Student: The target is an acyl carrier protein from unclassified Roseateles.

Target sequence: MSTTTTEISQTLKTCLSGLAQGGAEVDLVNEDTNLFDVGIDSMNMTELVLRIEERFGLMLMPEELSADLFTRYGRLVDFVQRKLTHE

Starting minibinder: SVLHSAFAIELLVGKFSKMLVKSGGKAVFKSPRIAKAVDEFIDFAKKNGIDLDKYSKKDMNKLVKFLQENPKVAQGLLDGLKEYRAANQ

Computed backbone of the complex, before any changes:
């Protein structure tokens, strides 16, 4: 399975839609954005993970996920890319 | 352990609830310890009127507190997710 970083980021922004205050904030997300700073609380981070699993066809265990994955958006993009390319 | 933070427990609740809903409540666990933990989790949700298919933030907080106070149940749910993943890899 080969999916570009741009395609991954577009799909992640779809997953973020409706979880932060206003959809317009999704367009401002860049690789250095801390998702906790854009108004997503811990429960909405849980919902984000569930949306990621559905959209990318992944099964992510709680031990694979830490809050620091969401403190830099680029790290989240890289994490998803690794899961999609790793067996 | 990864279950000592509220964030990890919230993720555990969300993922386990999703698994139970998708299985129609018929997920089967070979370990009696895991099966007991799952029953305790389901029983707690039932006693508190919590719909695992659709729960509020208040309901999530109750589920998290329950697992924080019952670490054997939380560990059983985590082991159950691992068993489910291994069977469906």
């Amino acid at each position: 399975m080969s999916t570009t970083t741009t395609e991954i980021s577009q799909t992640l922004k779809t997953c973020l839609s409706g979880l932060a205050q206003g959809g317009a904030e999704v367009d401002l997300v860049n690789e250095d954005t801390n998702l906790f700073d854009v108004g997503i609380d811990s429960m909405n981070m849980t919902e984000l993970v569930l949306r990621i699993e559905e959209r990318f066809g992944l099964m992510l265990m709680p031990e694979e996920l830490s809050a620091d994955l969401f403190t830099r958006y680029g790290r989240l993009v890289d994490f998803v890319q690794r899961k999609l390319t790793h067996e | 352990s990864v279950l000592h933070s509220a964030f990890a427990i919230e993720l555990l609740v969300g993922k386990f609830s999703k698994m139970l809903v998708k299985s129609g409540g018929k997920a089967v666990f070979k370990s009696p310890r895991i099966a007991k933990a799952v029953d305790e989790f389901i029983d707690f949700a039932k006693k508190n009127g919590i719909d695992l298919d659709k729960y509020s933030k208040k309901d999530m907080n109750k589920l998290v507190k329950f697992l924080q106070e019952n670490p054997k149940v939380a560990q059983g749910l985590l082991d159950g997710l691992k068993e489910y993943r291994a069977a469906n890899q």

All structures and effects on binding here are computed predictions, not measurements.

What does the binder mutation L12->F do?

Tutor: It is predicted to be deleterious. L12, in helix 1, rests against the target's P62, whereas the phenylalanine mutant has no reliable docked arrangement. The ring may be too bulky there.

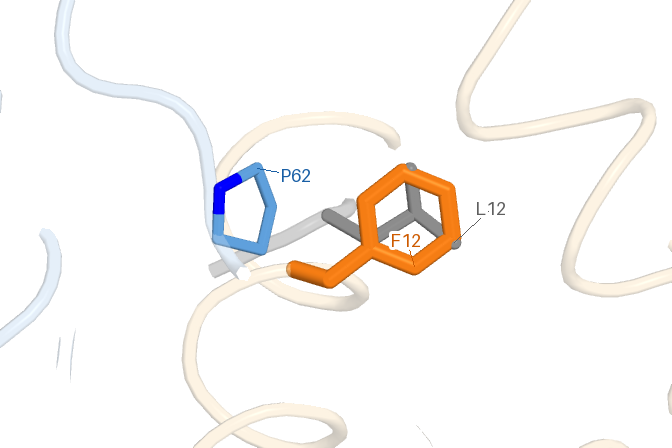
L12->F beside target P62, with the old side chain in gray, the new one in orange and target residues in blue. Each close-up shows one of several predicted models, with close polar atoms joined by dashes; the description keeps to bonds found in a majority of the models.

Student: What about K57->R, in helix 3?

Tutor: Predicted affinity is about the same. Either side chain forms a salt bridge with target D41 and lies against M43, so the two positive residues seem interchangeable.

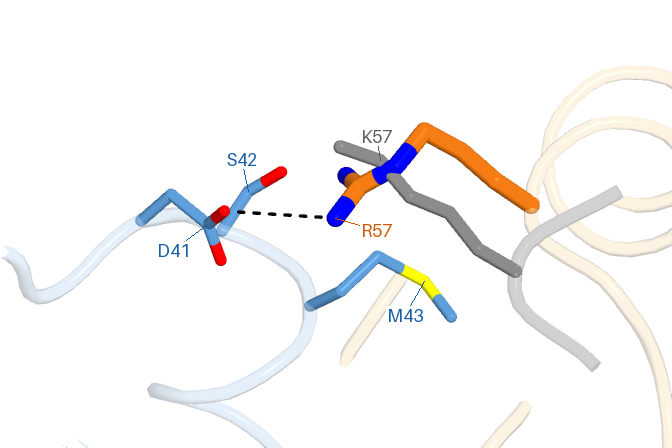
K57->R with target D41, S42 and M43.

Student: And S56->A, next door?

Tutor: That is predicted to be neutral. This loop position only grazes target M43, with or without its hydroxyl.

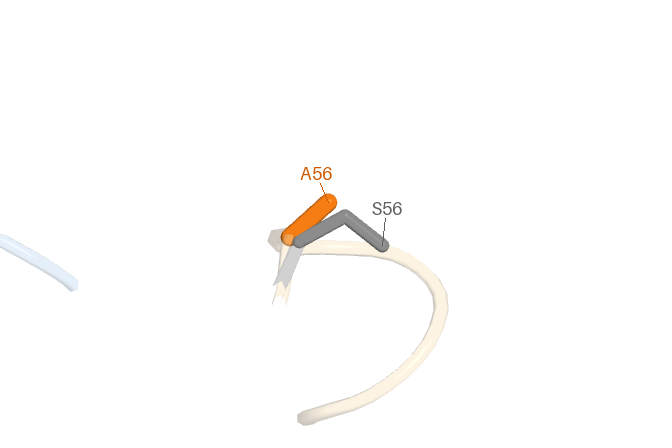
S56->A, with the old binder laid onto the new pose and no target residue near enough to draw.

Student: How does L11->N fare?

Tutor: It is a poorer predicted binder. L11, in helix 1, nestles among the target's T46, V49, P62 and L65, and with asparagine the complex becomes uncertain. A polar amide probably suits this largely nonpolar patch badly.

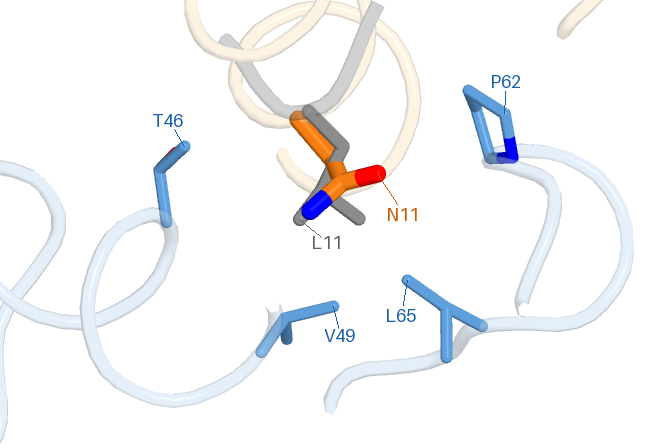
L11->N with target T46, V49, P62 and L65.

Student: And L11->A at the same spot?

Tutor: Predicted affinity is lower here too, again without a dependable binding mode. Alanine is nonpolar, but its methyl group is likely too small to fill the space.

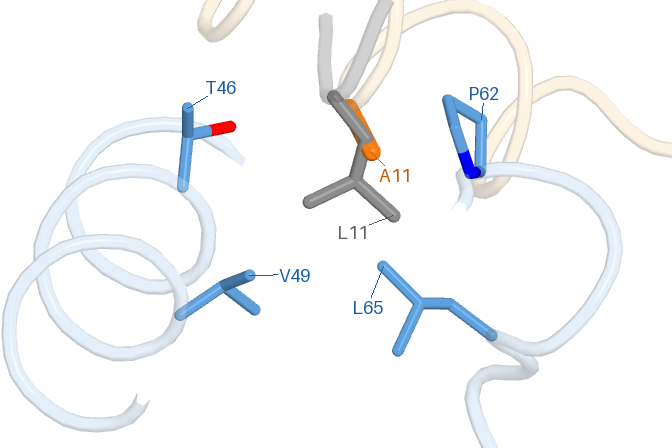
L11->A with target T46, V49, P62 and L65.

Student: What happens with L81->F?

Tutor: The mutation is predicted to be deleterious. L81 reaches from helix 4 to the target's M61 and P62, and the mutant cannot be placed on the target with confidence. A rigid ring may fit this loop less well than leucine does.

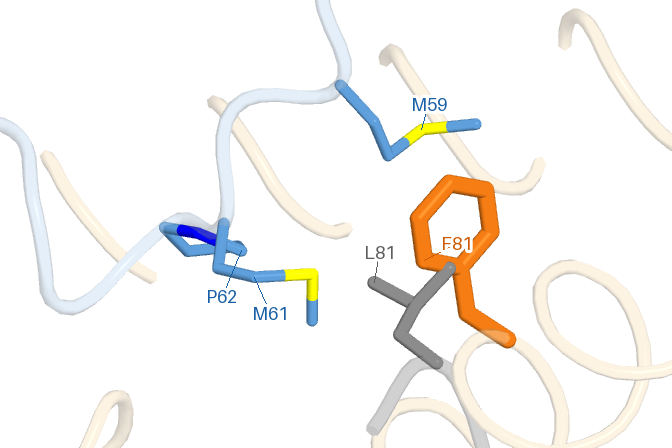
L81->F with target M59, M61 and P62.

Student: What does K15->R give?

Tutor: A poorer predicted binder. K15, in helix 1, forms a salt bridge with target E53, hydrogen bonds to the L60 backbone and touches L60 and P62. Arginine keeps the charge but yields no trustworthy complex, so charge alone seems insufficient. Its broad guanidinium group may be hard to accommodate.

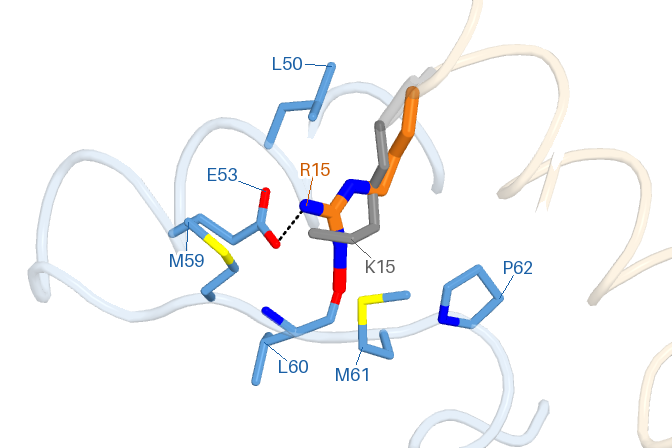
K15->R with target L50, E53 and the M59 to P62 stretch.

Student: How about K18->H?

Tutor: Predicted affinity is higher, and this mutant becomes the current lead. Position 18, in helix 1, lies against target L50 both before and after. Elsewhere, binder R85 gains a hydrogen bond to the target's M59 backbone, while binder E10 loses its hydrogen bond to S42 and binder L11 loses touch with T46. A compact, mostly uncharged ring may suit L50 better than lysine, though these mixed changes do not settle the cause.

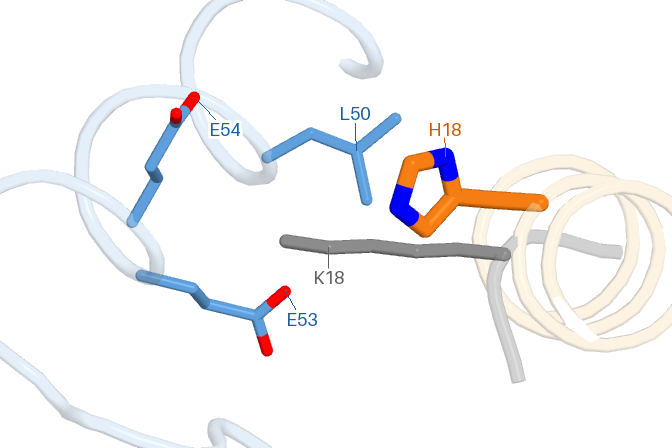
K18->H with target L50, E53 and E54.

Student: With H18 in place, what does N61->D do?

Tutor: It is predicted to be neutral, so the current lead stays. Binder position 61, in helix 3, has no lasting contact with the target as either amide or acid.

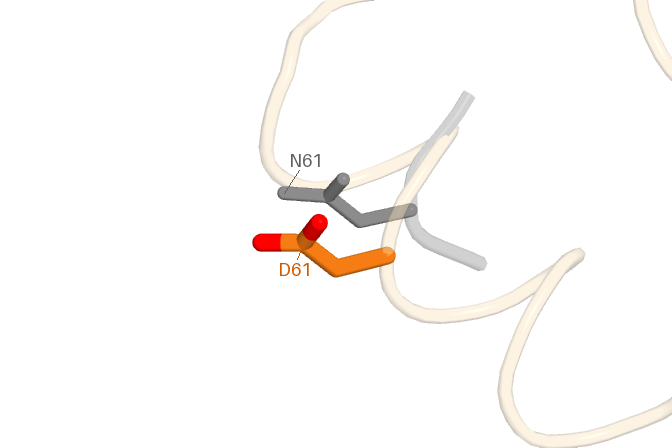
N61->D, with no target residue close enough to show.

Student: And L12->N?

Tutor: Predicted affinity is lower than the current lead's. Leucine sits against target P62, but asparagine only brushes it. Taken with the phenylalanine mutant, this suggests a need for a medium-sized nonpolar side chain.

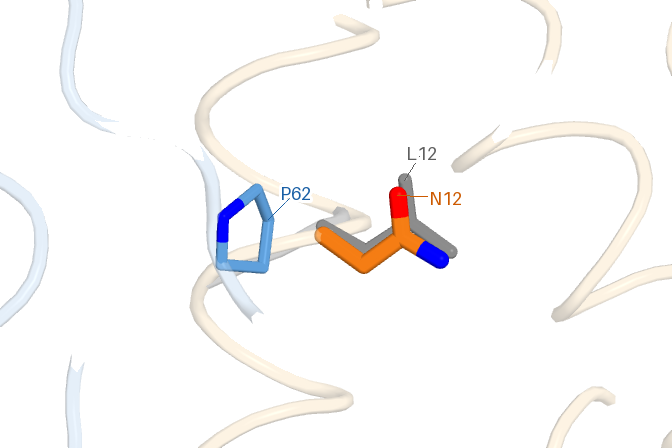
L12->N beside target P62.

Student: What about L3->I?

Tutor: Predicted binding is essentially unchanged. Neither isomer engages the target steadily from this loop near the binder's N terminus.

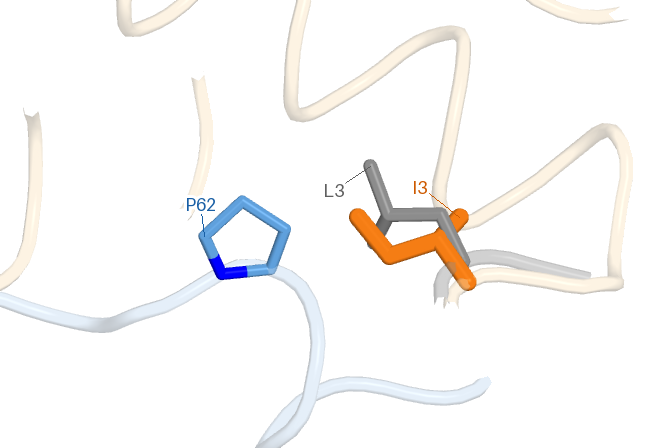
L3->I with target P62.

Student: How does L78->W turn out?

Tutor: It is a poorer predicted binder. L78, in helix 4, touches target P62, and tryptophan reaches E63 as well. The wider contact does not explain the loss, although the large indole might crowd the packing around P62.

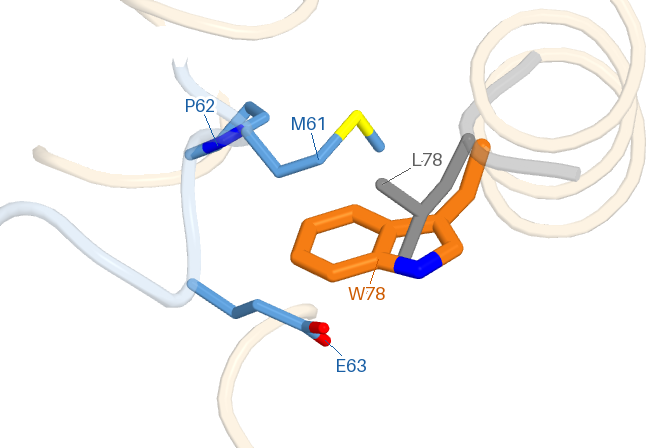
L78->W with target M61, P62 and E63.

Student: What is the effect of K15->L?

Tutor: It is predicted to be strongly beneficial, and the mutant becomes the current lead, carrying H18 with it. Position 15 gives up its salt bridge to target E53 and its contacts with L60, and leucine instead settles against L50 and P62. Binder R85 takes over the polar partners, pairing with E53 and hydrogen bonding to the L60 backbone, while losing its M59 hydrogen bond and M61 contact.

The likely lesson is a division of labor: leucine covers nonpolar surface while R85 satisfies the polar groups. That would also fit the poorer prediction for arginine at 15, which keeps a charge beside that surface.

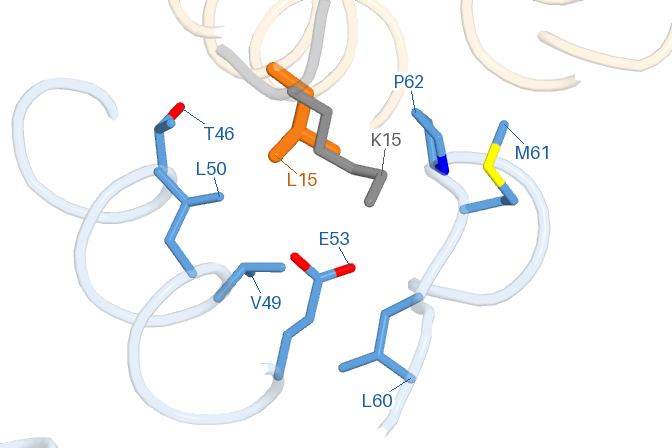
K15->L with target residues including L50, E53, L60 and P62.

Student: What does R85->I do to this lead?

Tutor: Predicted affinity is much lower. From helix 4, R85 supplies the salt bridge to target E53 and the hydrogen bond to L60, and also leans on M59. Isoleucine can make neither polar interaction, and no convincing complex emerges. With leucine at 15, those target groups are presumably left without a partner.

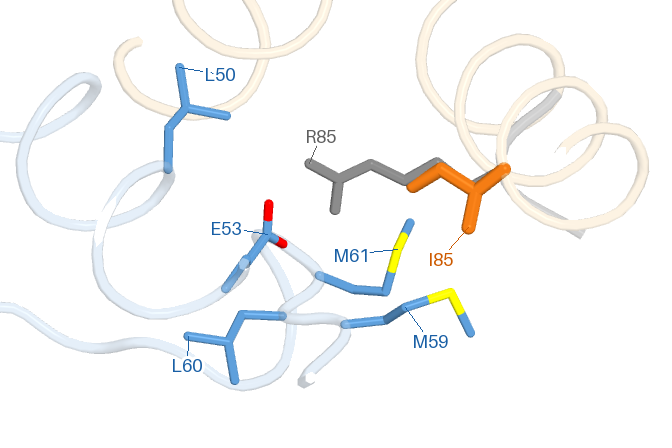
R85->I with target E53, M59, L60 and their neighbors.

Student: And L11->V?

Tutor: That is predicted to be neutral, and the current lead keeps leucine. L11 touches the target's V49, P62 and L65. Valine retains only P62, but binder L15 now contacts V49, which may compensate. A somewhat smaller hydrophobic residue seems tolerable, at least with L15 nearby, which the alanine and asparagine mutants lacked.

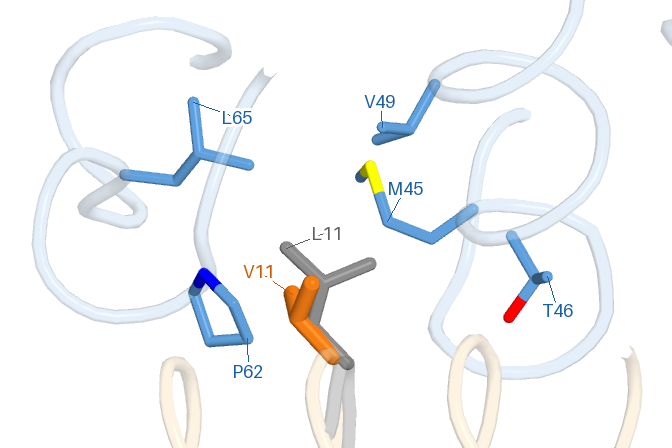
L11->V with target residues including V49, P62 and L65.

Student: What about L11->P?

Tutor: It is a far poorer predicted binder. Proline still meets target P62 and L65 but loses V49, and a hydrogen bond from binder K57 to target S42 disappears. Since valine is tolerated despite its reduced reach, the likelier problem is the backbone: proline lacks an amide hydrogen and may distort helix 1.

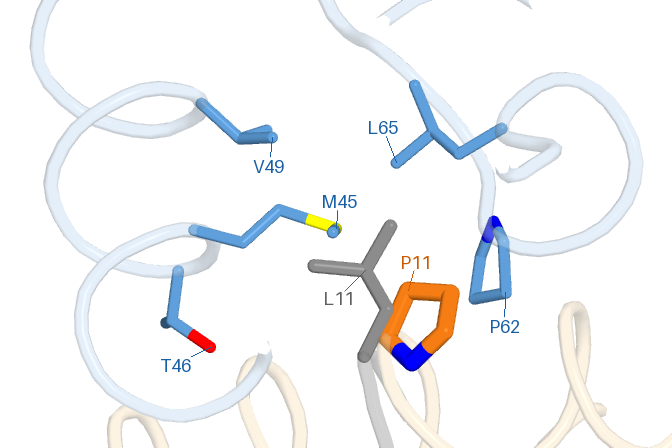
L11->P with target residues including V49, P62 and L65.

Student: How does F7->W compare?

Tutor: It is predicted to be strongly deleterious. F7, in helix 1, sits among the target's M45, L65, S66, A67 and F70. Tryptophan adds contact with F36 and trades packing against L65 for a hydrogen bond to its backbone, while binder L11 loses V49. The larger ring may shift the helix out of its seat, so new contacts need not mean a better fit.

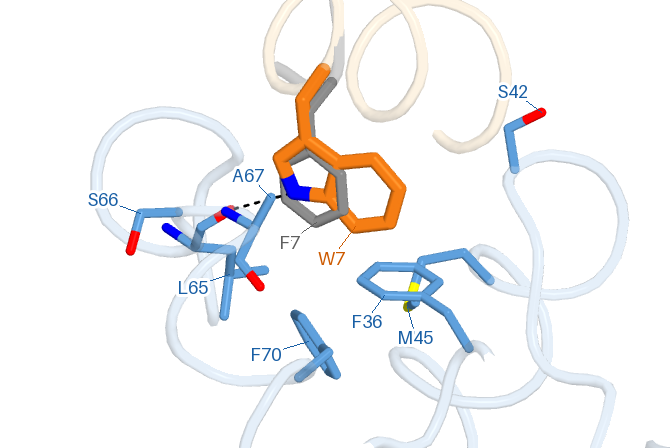
F7->W with target residues including F36, M45, L65 and F70.

Student: And V2->H?

Tutor: Predicted affinity hardly changes, so the current lead stands. In the N-terminal loop, valine only skims target E63, and histidine makes no persistent contact.

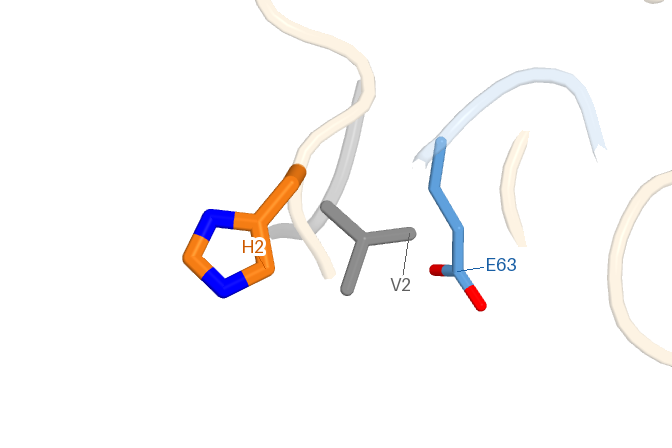
V2->H near target E63.

Student: Which design comes out best overall?

Tutor: The one with K15->L + K18->H, a far better predicted binder than the starting design, with a confidently modelled interface.

Final sequence: SVLHSAFAIELLVGLFSHMLVKSGGKAVFKSPRIAKAVDEFIDFAKKNGIDLDKYSKKDMNKLVKFLQENPKVAQGLLDGLKEYRAANQ

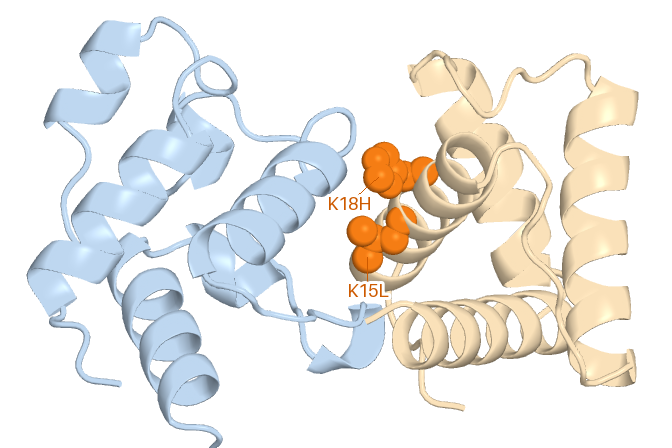
The final complex, with the target in pale blue, the binder in pale orange and the side chains that differ from the start as orange spheres.

Student: What does this target want from a binder?

Tutor: The predictions favor well-fitted nonpolar side chains. Binder L11, L12, L15, L78 and L81 surround the target's P62, with L15 also covering L50. Medium-sized aliphatic residues suit this group, and valine can serve at 11. Binder position 7 prefers phenylalanine to tryptophan in the site around target M45 and F70, and position 18 prefers histidine to lysine beside target L50.

They also favor a polar partner for target E53 and the L60 backbone, supplied by binder R85 when 15 is leucine. At binder position 57, lysine and arginine both suit the region around target D41 and M43. Binder K82 pairs with target E63, though no mutant probes its importance, and binder positions 2, 3, 56 and 61 are indifferent to the mutations tried.

The changes to avoid, by these predictions, are larger aromatic residues at binder positions 7, 12, 78 and 81, asparagine at 11 or 12, alanine or proline at 11, a positive side chain at 15, and a nonpolar replacement for R85.